The target was a PAS domain-containing protein from Alphaproteobacteria, possibly represented by just one domain. Its binding site was a largely hydrophobic surface formed by an N-terminal helix, the following loop and neighbouring strands. All structures and outcomes described here were computed, not measured.

Target sequence: MINSLSADVLAQVLDGLPVRIFWKDRESRYLGCNKQFAVDAGVDDPVELIGKSDYYFYPPEQAKAFRDDDADVMWKGEPKVGIVEELTLTDGKTIVLETNKYPLRDQTGKVIGIIGTYQDITARQEQNAERCRACLSELLLAT

Starting minibinder sequence: GPRRLSEETRALIRRFAAENGLSEEAAEEMIRAFEMLGDDDITPEQQEEIIQAIRQMVILALSQ

Modelled complex:
């Protein structure tokens, strides 16, 4: 099968970027991702995700939530940004993501899928939780 | 903080653009947009530029 030169170059470019990136078709099946995303999904090569749904990789509740957001973005044709959600890694640990999702449009403007990015914000959320506990303790002592 | 892309990644973007009939100026715009991905203070307008660059590359790669 002919391996597209542009697809190979695209993968290498996206592997150089400091975020996780993925794109899916209209049925929320993976069309591609960068290496960082593939590592989080527990696979060695982004090719292994192609054609699969989130149910293959993630707990059913997470997969349903991810796919519901995909469907909403594609149905409305509008981005959904700043999504704070949990991801269960292959070792069973959870991390907290900030995810952005956009309609993937062809040259005619037709929505043909979704494109998404995320970053791990677990450290930021842990810092925020500690500040909230400290603030609550201070408030309770003042009363 | 903002991170510049490696010279290797910039060269790959330029190669991708050339192979798909895009101008050198388009390649430099893609590089600039992608360098914004490492910036913690991205405006909504800058985020749109980044996504349009990613979209353009994905669509071109899919049409191969």
């Amino acid at each position: 099968m002919i391996n597209s030169l542009s697809a190979d170059v695209l993968a290498q470019v996206l592997d150089g970027l400091p975020v996780r990136i993925f794109w899916k078709d209209r049925e929320s099946r993976y069309l591609g991702c960068n290496k960082q995303f593939a590592v989080d999904a527990g696979v060695d090569d982004p090719v292994e995700l192609i054609g699969k749904s989130d149910y293959y990789f993630y707990p059913p509740e997470q997969a349903k939530a991810f796919r519901d957001d995909d469907a909403d973005v594609m149905w409305k044709g509008e981005p959904k940004v700043g999504i704070v959600e949990e991801l269960t890694l292959t070792d069973g640990k959870t991390i907290v993501l900030e995810t952005n999702k956009y309609p993937l449009r062809d040259q005619t403007g037709k929505v043909i899928g979704i494109i998404g990015t995320y970053q791990d914000i677990t450290a930021r959320q842990e810092q925020n939780a500690e500040r909230c506990r400290a603030c609550l303790s201070e408030l309770l002592l003042a009363t | 903080g903002p991170r510049r892309l490696s010279e290797e990644t910039r060269a790959l973007i330029r190669r991708f653009a050339a192979e798909n009939g895009l101008s050198e100026e388009a390649a430099e715009e893609m590089i600039r947009a992608f360098e914004m991905l490492g910036d913690d203070d991205i405006t909504p307008e800058q985020q749109e530029e980044i996504i349009q660059a990613i979209r353009q590359m994905v669509i071109l790669a899919l049409s191969q």

The 64-residue binder used three helices. The first lay against the target helix around Val9 and Val13, and the second reached the target loop from Leu17 to Val19. The third covered target strand residues, including Ile21, Trp23, Tyr102 and Leu104, and also met the target helix at Leu10. Each variant was made from, and compared with, the best design so far, called the parent. Replacements always refer to the binder.

## Variant 1: G38F and P44R

G38F in helix 2 and P44R in helix 3 were together predicted to strengthen binding greatly. Glycine had only grazed target Pro18, whereas phenylalanine packed against it, a common pairing of aromatic and proline rings. At position 44, arginine reached target Val81 where proline had lacked a stable partner. Either new contact could have contributed, and both replacements were carried forward.

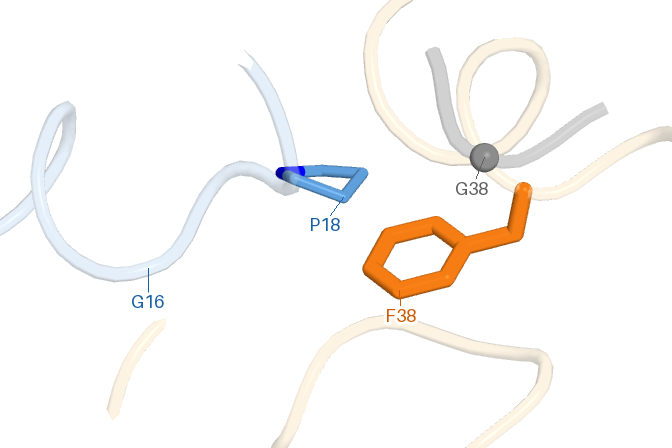
G38F beside target Gly16 and Pro18, with the old side chain in gray, the new one in orange and target residues in blue. Dashes in these pictures mark polar contacts in a single prediction; a bond that most other predictions lack is treated as absent in the text.

## Variant 2: L12W, E19F and L37W

Combining L12W and E19F in helix 1 with L37W in helix 2 lowered the ranking sharply. The helix 1 aromatics both found contacts on the target helix, but binder Trp37 lost leucine's contact with target Leu17. Binder Asn20 also lost its hydrogen bond to target Ser6. The added bulk may have shifted the helices, and the parent was kept.

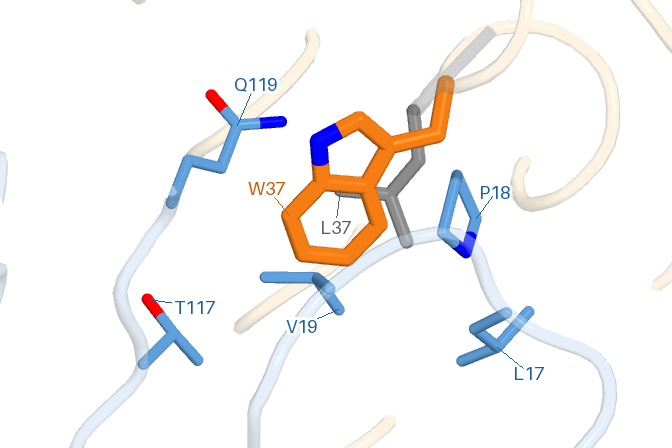
L37W with target Leu17, Pro18, Val19, Thr117 and Gln119.

## Variant 3: L37N

On its own, L37N was predicted to weaken binding substantially. Leucine had rested against target Leu17, Pro18 and Val19, while asparagine made no lasting contact, and the distant hydrogen bond to target Ser6 disappeared. A shorter, polar side chain was probably a poor partner for this nonpolar loop. Leucine was retained.

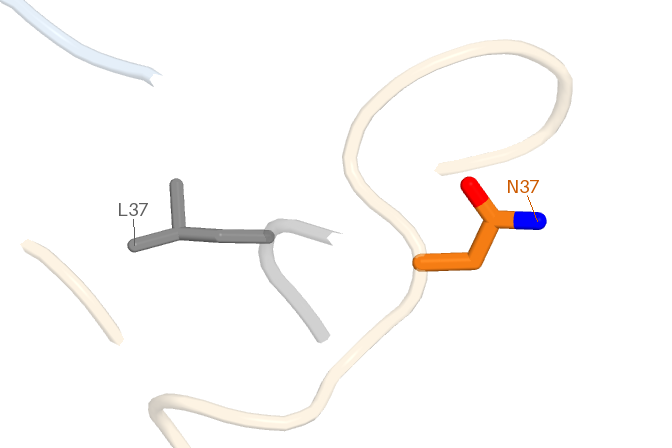
L37N, with the parent binder superimposed on the variant's pose and no target residue near enough to draw.

## Variant 4: R44G and A61L

R44G and A61L, at opposite ends of helix 3, left the ranking essentially unchanged. Glycine gave up target Val81, while leucine extended alanine's contact with target Leu10 to Ala7 and Trp23. A loss at one end may have offset a gain at the other, or both may have mattered little. Neither was adopted.

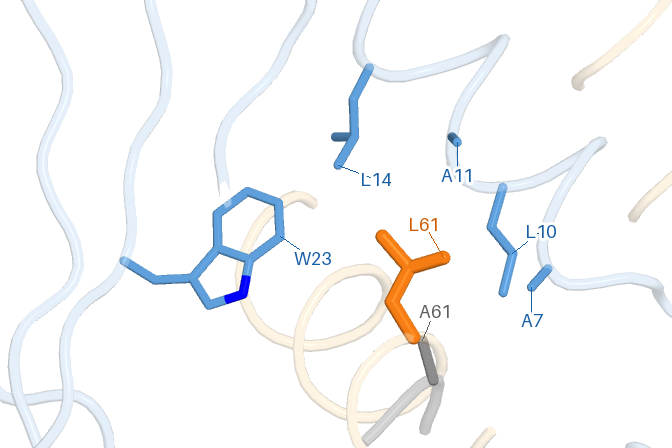
A61L among target Ala7, Leu10, Ala11, Leu14 and Trp23.

## Variant 5: F16L

F16L in helix 1 ranked far below the parent and was discarded. Phenylalanine had spanned Ser6, Val9 and Leu10 of the target helix; with leucine, the binder could not be placed reliably. Since both side chains are hydrophobic, the size and flat shape of the ring probably mattered.

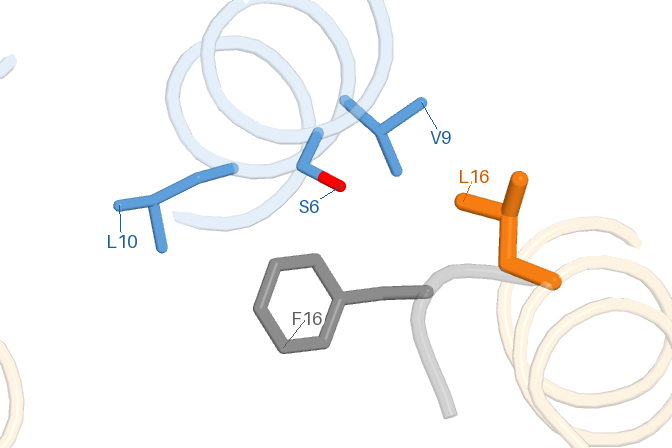
F16L near target Ser6, Val9 and Leu10, with the variant superimposed on the parent's pose.

## Variant 6: L12Q, E48G and L62K

Together, L12Q, E48G and L62K were predicted to weaken binding greatly, so the parent stood. Binder Leu12 had covered target Val9 and Gln12, whereas Glu48 and Leu62 in helix 3 had only skimmed the target. No dependable complex emerged. Loss of hydrophobic packing in helix 1 was one plausible cause, although glycine could also have loosened helix 3.

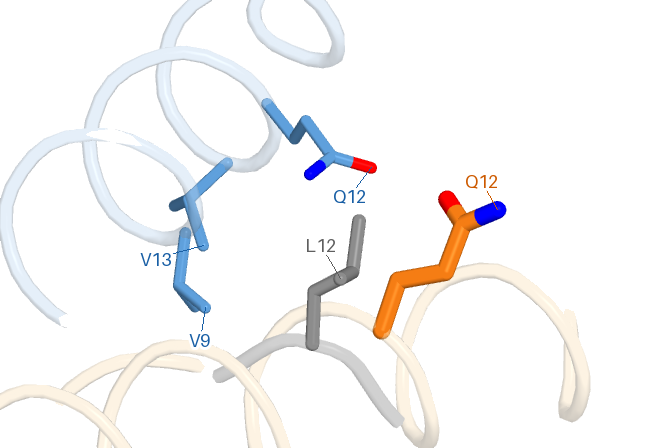
L12Q overlaid on the parent's pose beside target Val9, Gln12 and Val13.

## Variant 7: R55L and L60Y

The helix 3 pair R55L and L60Y ranked much lower and was dropped. Binder Arg55 had donated a hydrogen bond to the backbone of target Pro103, which a leucine side chain cannot do, and Leu60 had just brushed target Gln107. The variant's placement was uncertain, leaving no new contacts to explain the decline.

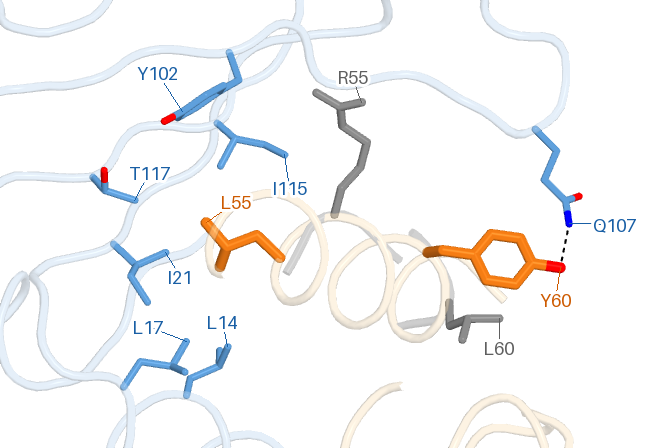
R55L and L60Y with target residues including Ile21, Tyr102, Gln107 and Ile115.

## Variant 8: I51A, I59H and L60M

With I51A, I59H and L60M in helix 3, predicted binding weakened markedly. Binder Ile51 had lain against target Tyr102 and Ile115, and Ile59 against target Leu104 and Gln107; position 60 was peripheral. Shortening one isoleucine and making the other more polar may have removed too much packing against the strands, though no reliable arrangement was available to confirm this. None was kept.

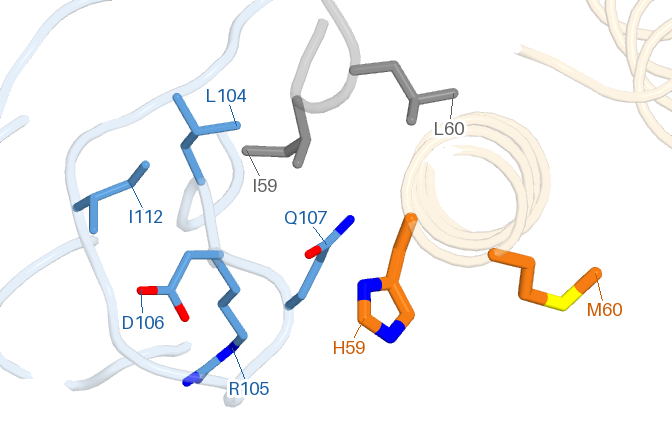
I59H and L60M overlaid on the parent's pose near target Leu104, Arg105, Asp106, Gln107 and Ile112.

## Variant 9: L37I and L62V

L37I and L62V sent the ranking far lower and were rejected. Binder Leu37 had been fully engaged with the target loop, while Leu62 only grazed target Trp23 and Leu31. The variant had no well-defined binding mode. Both new residues branch at the beta carbon, which alters their shape and suits helices less well, so hydrophobicity alone was apparently insufficient.

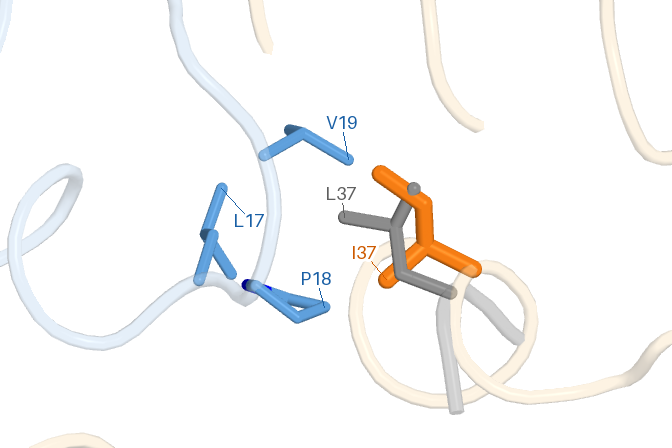
L37I beside target Leu17, Pro18 and Val19.

## Variant 10: M57Y

The single replacement M57Y in helix 3 was predicted to weaken binding severely. Methionine had fitted against target Leu10 and Val13, but tyrosine left the binder's position unresolved. A rigid ring with a polar hydroxyl probably could not occupy the space used by a flexible, nonpolar chain. Methionine stayed.

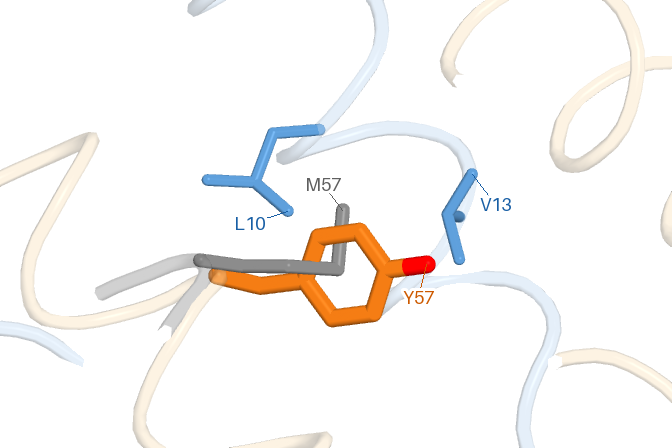
M57Y with target Leu10 and Val13.

## Variant 11: L37V and E48F

The variant carrying L37V and E48F ranked much lower and was set aside. Valine still touched target Pro18 and Val19 but no longer reached Leu17. Phenylalanine found no stable partner where glutamate had brushed target Tyr102. Incomplete coverage of the loop was a likely contributor, consistent with the earlier changes to binder Leu37.

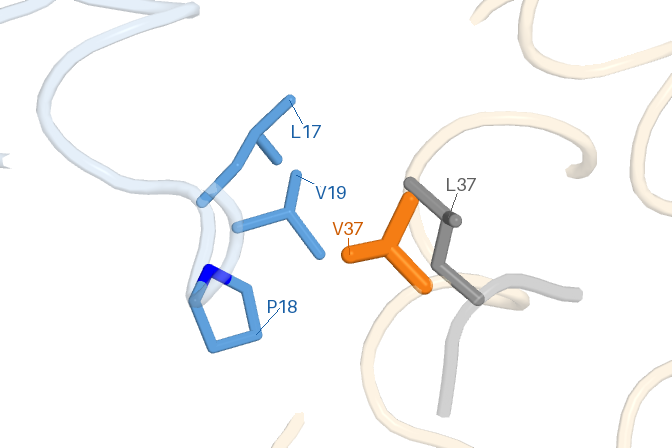
L37V next to target Leu17, Pro18 and Val19.

## Variant 12: A61V

A61V, near the end of helix 3, was predicted to strengthen binding greatly. In the parent, alanine had contacted target Leu10; valine kept that contact and added target Ser6 and Ala7. Its extra methyl groups probably filled a gap beside the target helix. Here the gain belonged to one replacement, and the variant became the parent.

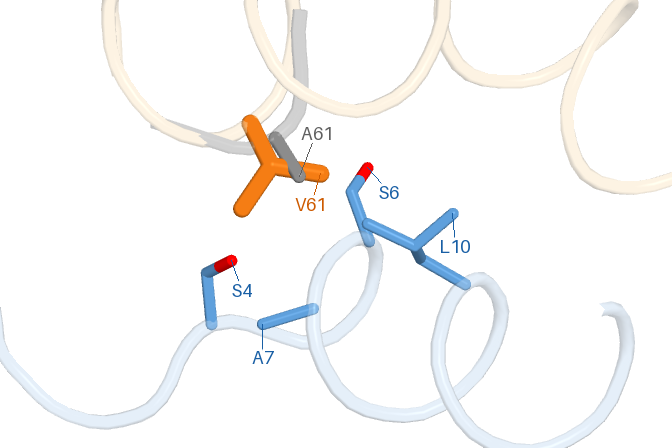
A61V among target Ser4, Ser6, Ala7 and Leu10.

## Variant 13: E19L, F34L and E35G

E19L in helix 1, with F34L and E35G in helix 2, ranked higher, and all three were carried forward. Position 19 still contacted target Leu5, position 34 still met target Leu17, and position 35 remained without a steady partner. Elsewhere, binder Thr9 gained target Val13, while helix 3 shed some packing. Leucine may have suited nonpolar target Leu5 better than glutamate did, but the contacts did not clearly explain the gain.

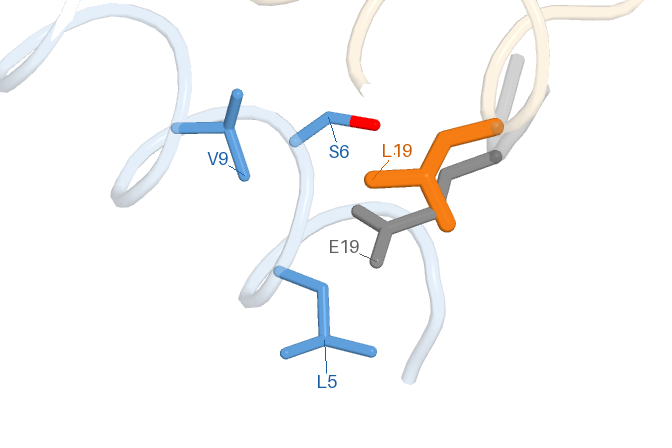
E19L with target Leu5, Ser6 and Val9.

## Variant 14: T9S

T9S in helix 1 made no appreciable difference to the ranking. Threonine had packed against target Val13, whereas serine, lacking its methyl group, merely grazed target Gly16. That packing therefore seemed to contribute little. The parent was retained.

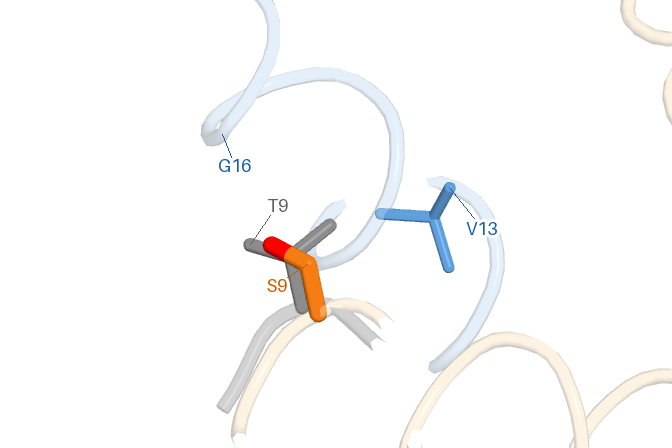
T9S near target Val13 and Gly16.

## Variant 15: R44E, E48P and L62F

Introducing R44E, E48P and L62F into helix 3 was predicted to weaken binding greatly. Phenylalanine packed against target Leu10 and Trp23, improving on leucine's glancing contacts, but glutamate lost target Val81 and proline made no stable contact. Proline lacks a backbone amide hydrogen and may have distorted the helix, outweighing any benefit from the ring. The variant was discarded.

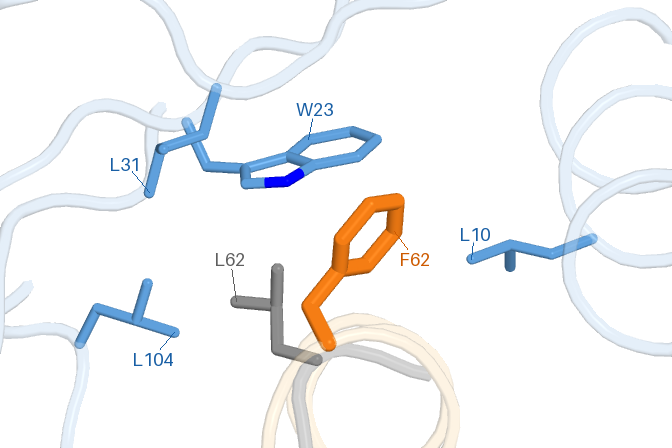
L62F among target Leu10, Trp23, Leu31 and Leu104.

## Variant 16: I51V, R55M and L62A

I51V, R55M and L62A ranked about level with the parent and were not adopted. Valine kept target Tyr102 but lost Ile115, while methionine packed against target Leu104 and Ile115, which arginine only brushed in this parent. Methionine may thus have compensated for the smaller valine. Alanine surrendered only marginal contacts.

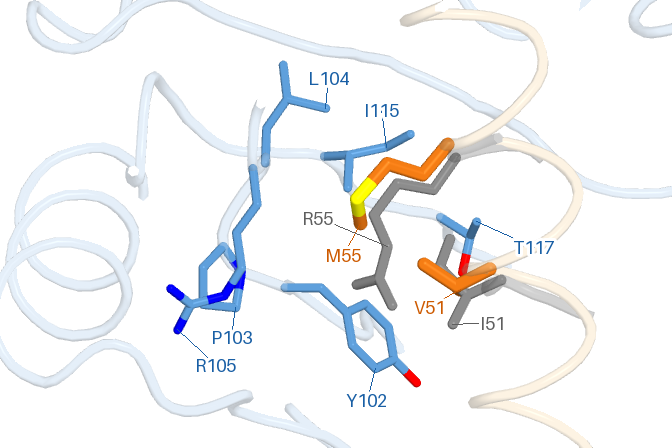
R55M and I51V with target residues including Tyr102, Leu104 and Ile115.

## Variant 17: L19V, R55V and M57F

After L19V, R55V and M57F, the ranking was far lower, and the parent remained. Binder Leu19 had contacted target Leu5, Arg55 had skimmed the strands, and Met57 had met target Leu10 and Val13. The new complex could not be modelled with confidence. An aromatic ring at position 57 echoed M57Y, although either valine could also have been responsible.

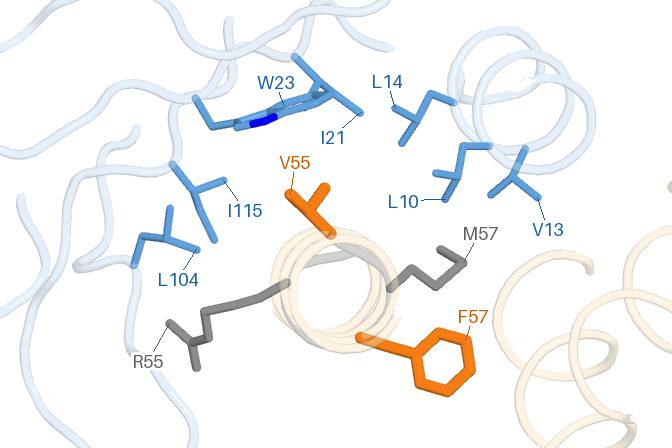
R55V and M57F with target residues including Leu10, Val13, Leu104 and Ile115.

## Variant 18: R55W, V58W and V61E

The helix 3 replacements R55W, V58W and V61E were predicted to weaken binding sharply and were not kept. Binder Val58 had nestled against target Trp23 and Ile115, and Val61 against target Ser6, Ala7 and Leu10. No trustworthy placement resulted. The tryptophans may have crowded the interface, and glutamate would have put a charge against largely nonpolar surface.

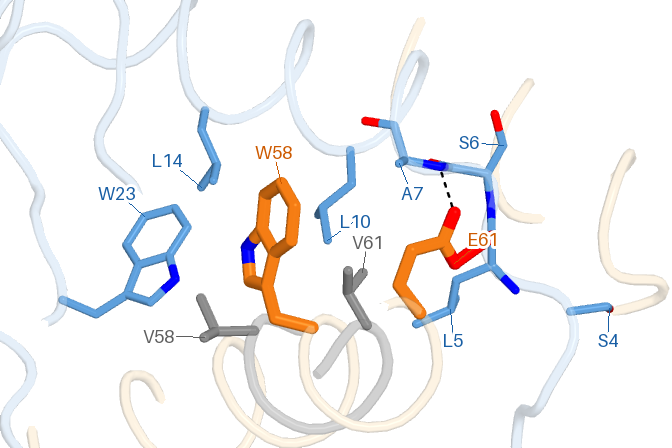
V58W and V61E with target residues including Ser6, Ala7, Leu10 and Trp23.

## The final design and the target's preferences

Variant 13 was the best overall, ranking far higher than the start with a confidently predicted interface. It carried E19L, F34L, E35G, G38F, P44R and A61V.

Final sequence: GPRRLSEETRALIRRFAALNGLSEEAAEEMIRALGMLFDDDITREQQEEIIQAIRQMVILVLSQ

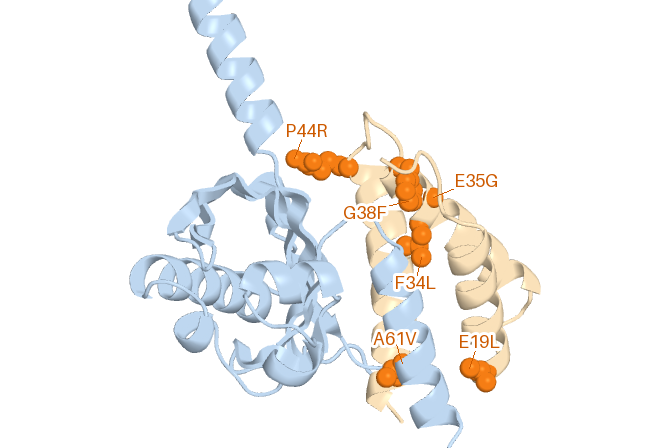
The whole final complex, with the target in pale blue, the binder in pale orange and side chains that differ from the start as orange spheres.

The predictions favored closely fitted hydrophobic side chains. Single replacements gave the clearest evidence: against the target helix, the binder did best with an aromatic Phe16, a flexible Met57 and a compact Val61, and against the target loop with a nonpolar Leu37. Binder Leu12, Ile13, Ile51, Ile54, Val58 and Ile59 completed the core of the modelled interface, and Asn20 supplied a hydrogen bond to target Ser6, though none was tested alone. Binder Phe38 and Arg44 were favored only as a pair, and Leu19, Leu34 and Gly35 only as a group.

The predictions disfavored shrinking binder position 16 to leucine, making position 37 polar, or placing tyrosine at position 57. With less certainty, because the replacements came in combinations, they also argued against other shapes at position 37, bulky rings at 57 and 58, charge at 61 and proline within helix 3. Overall, they favored preserving the fitted core and adding packing at its edges.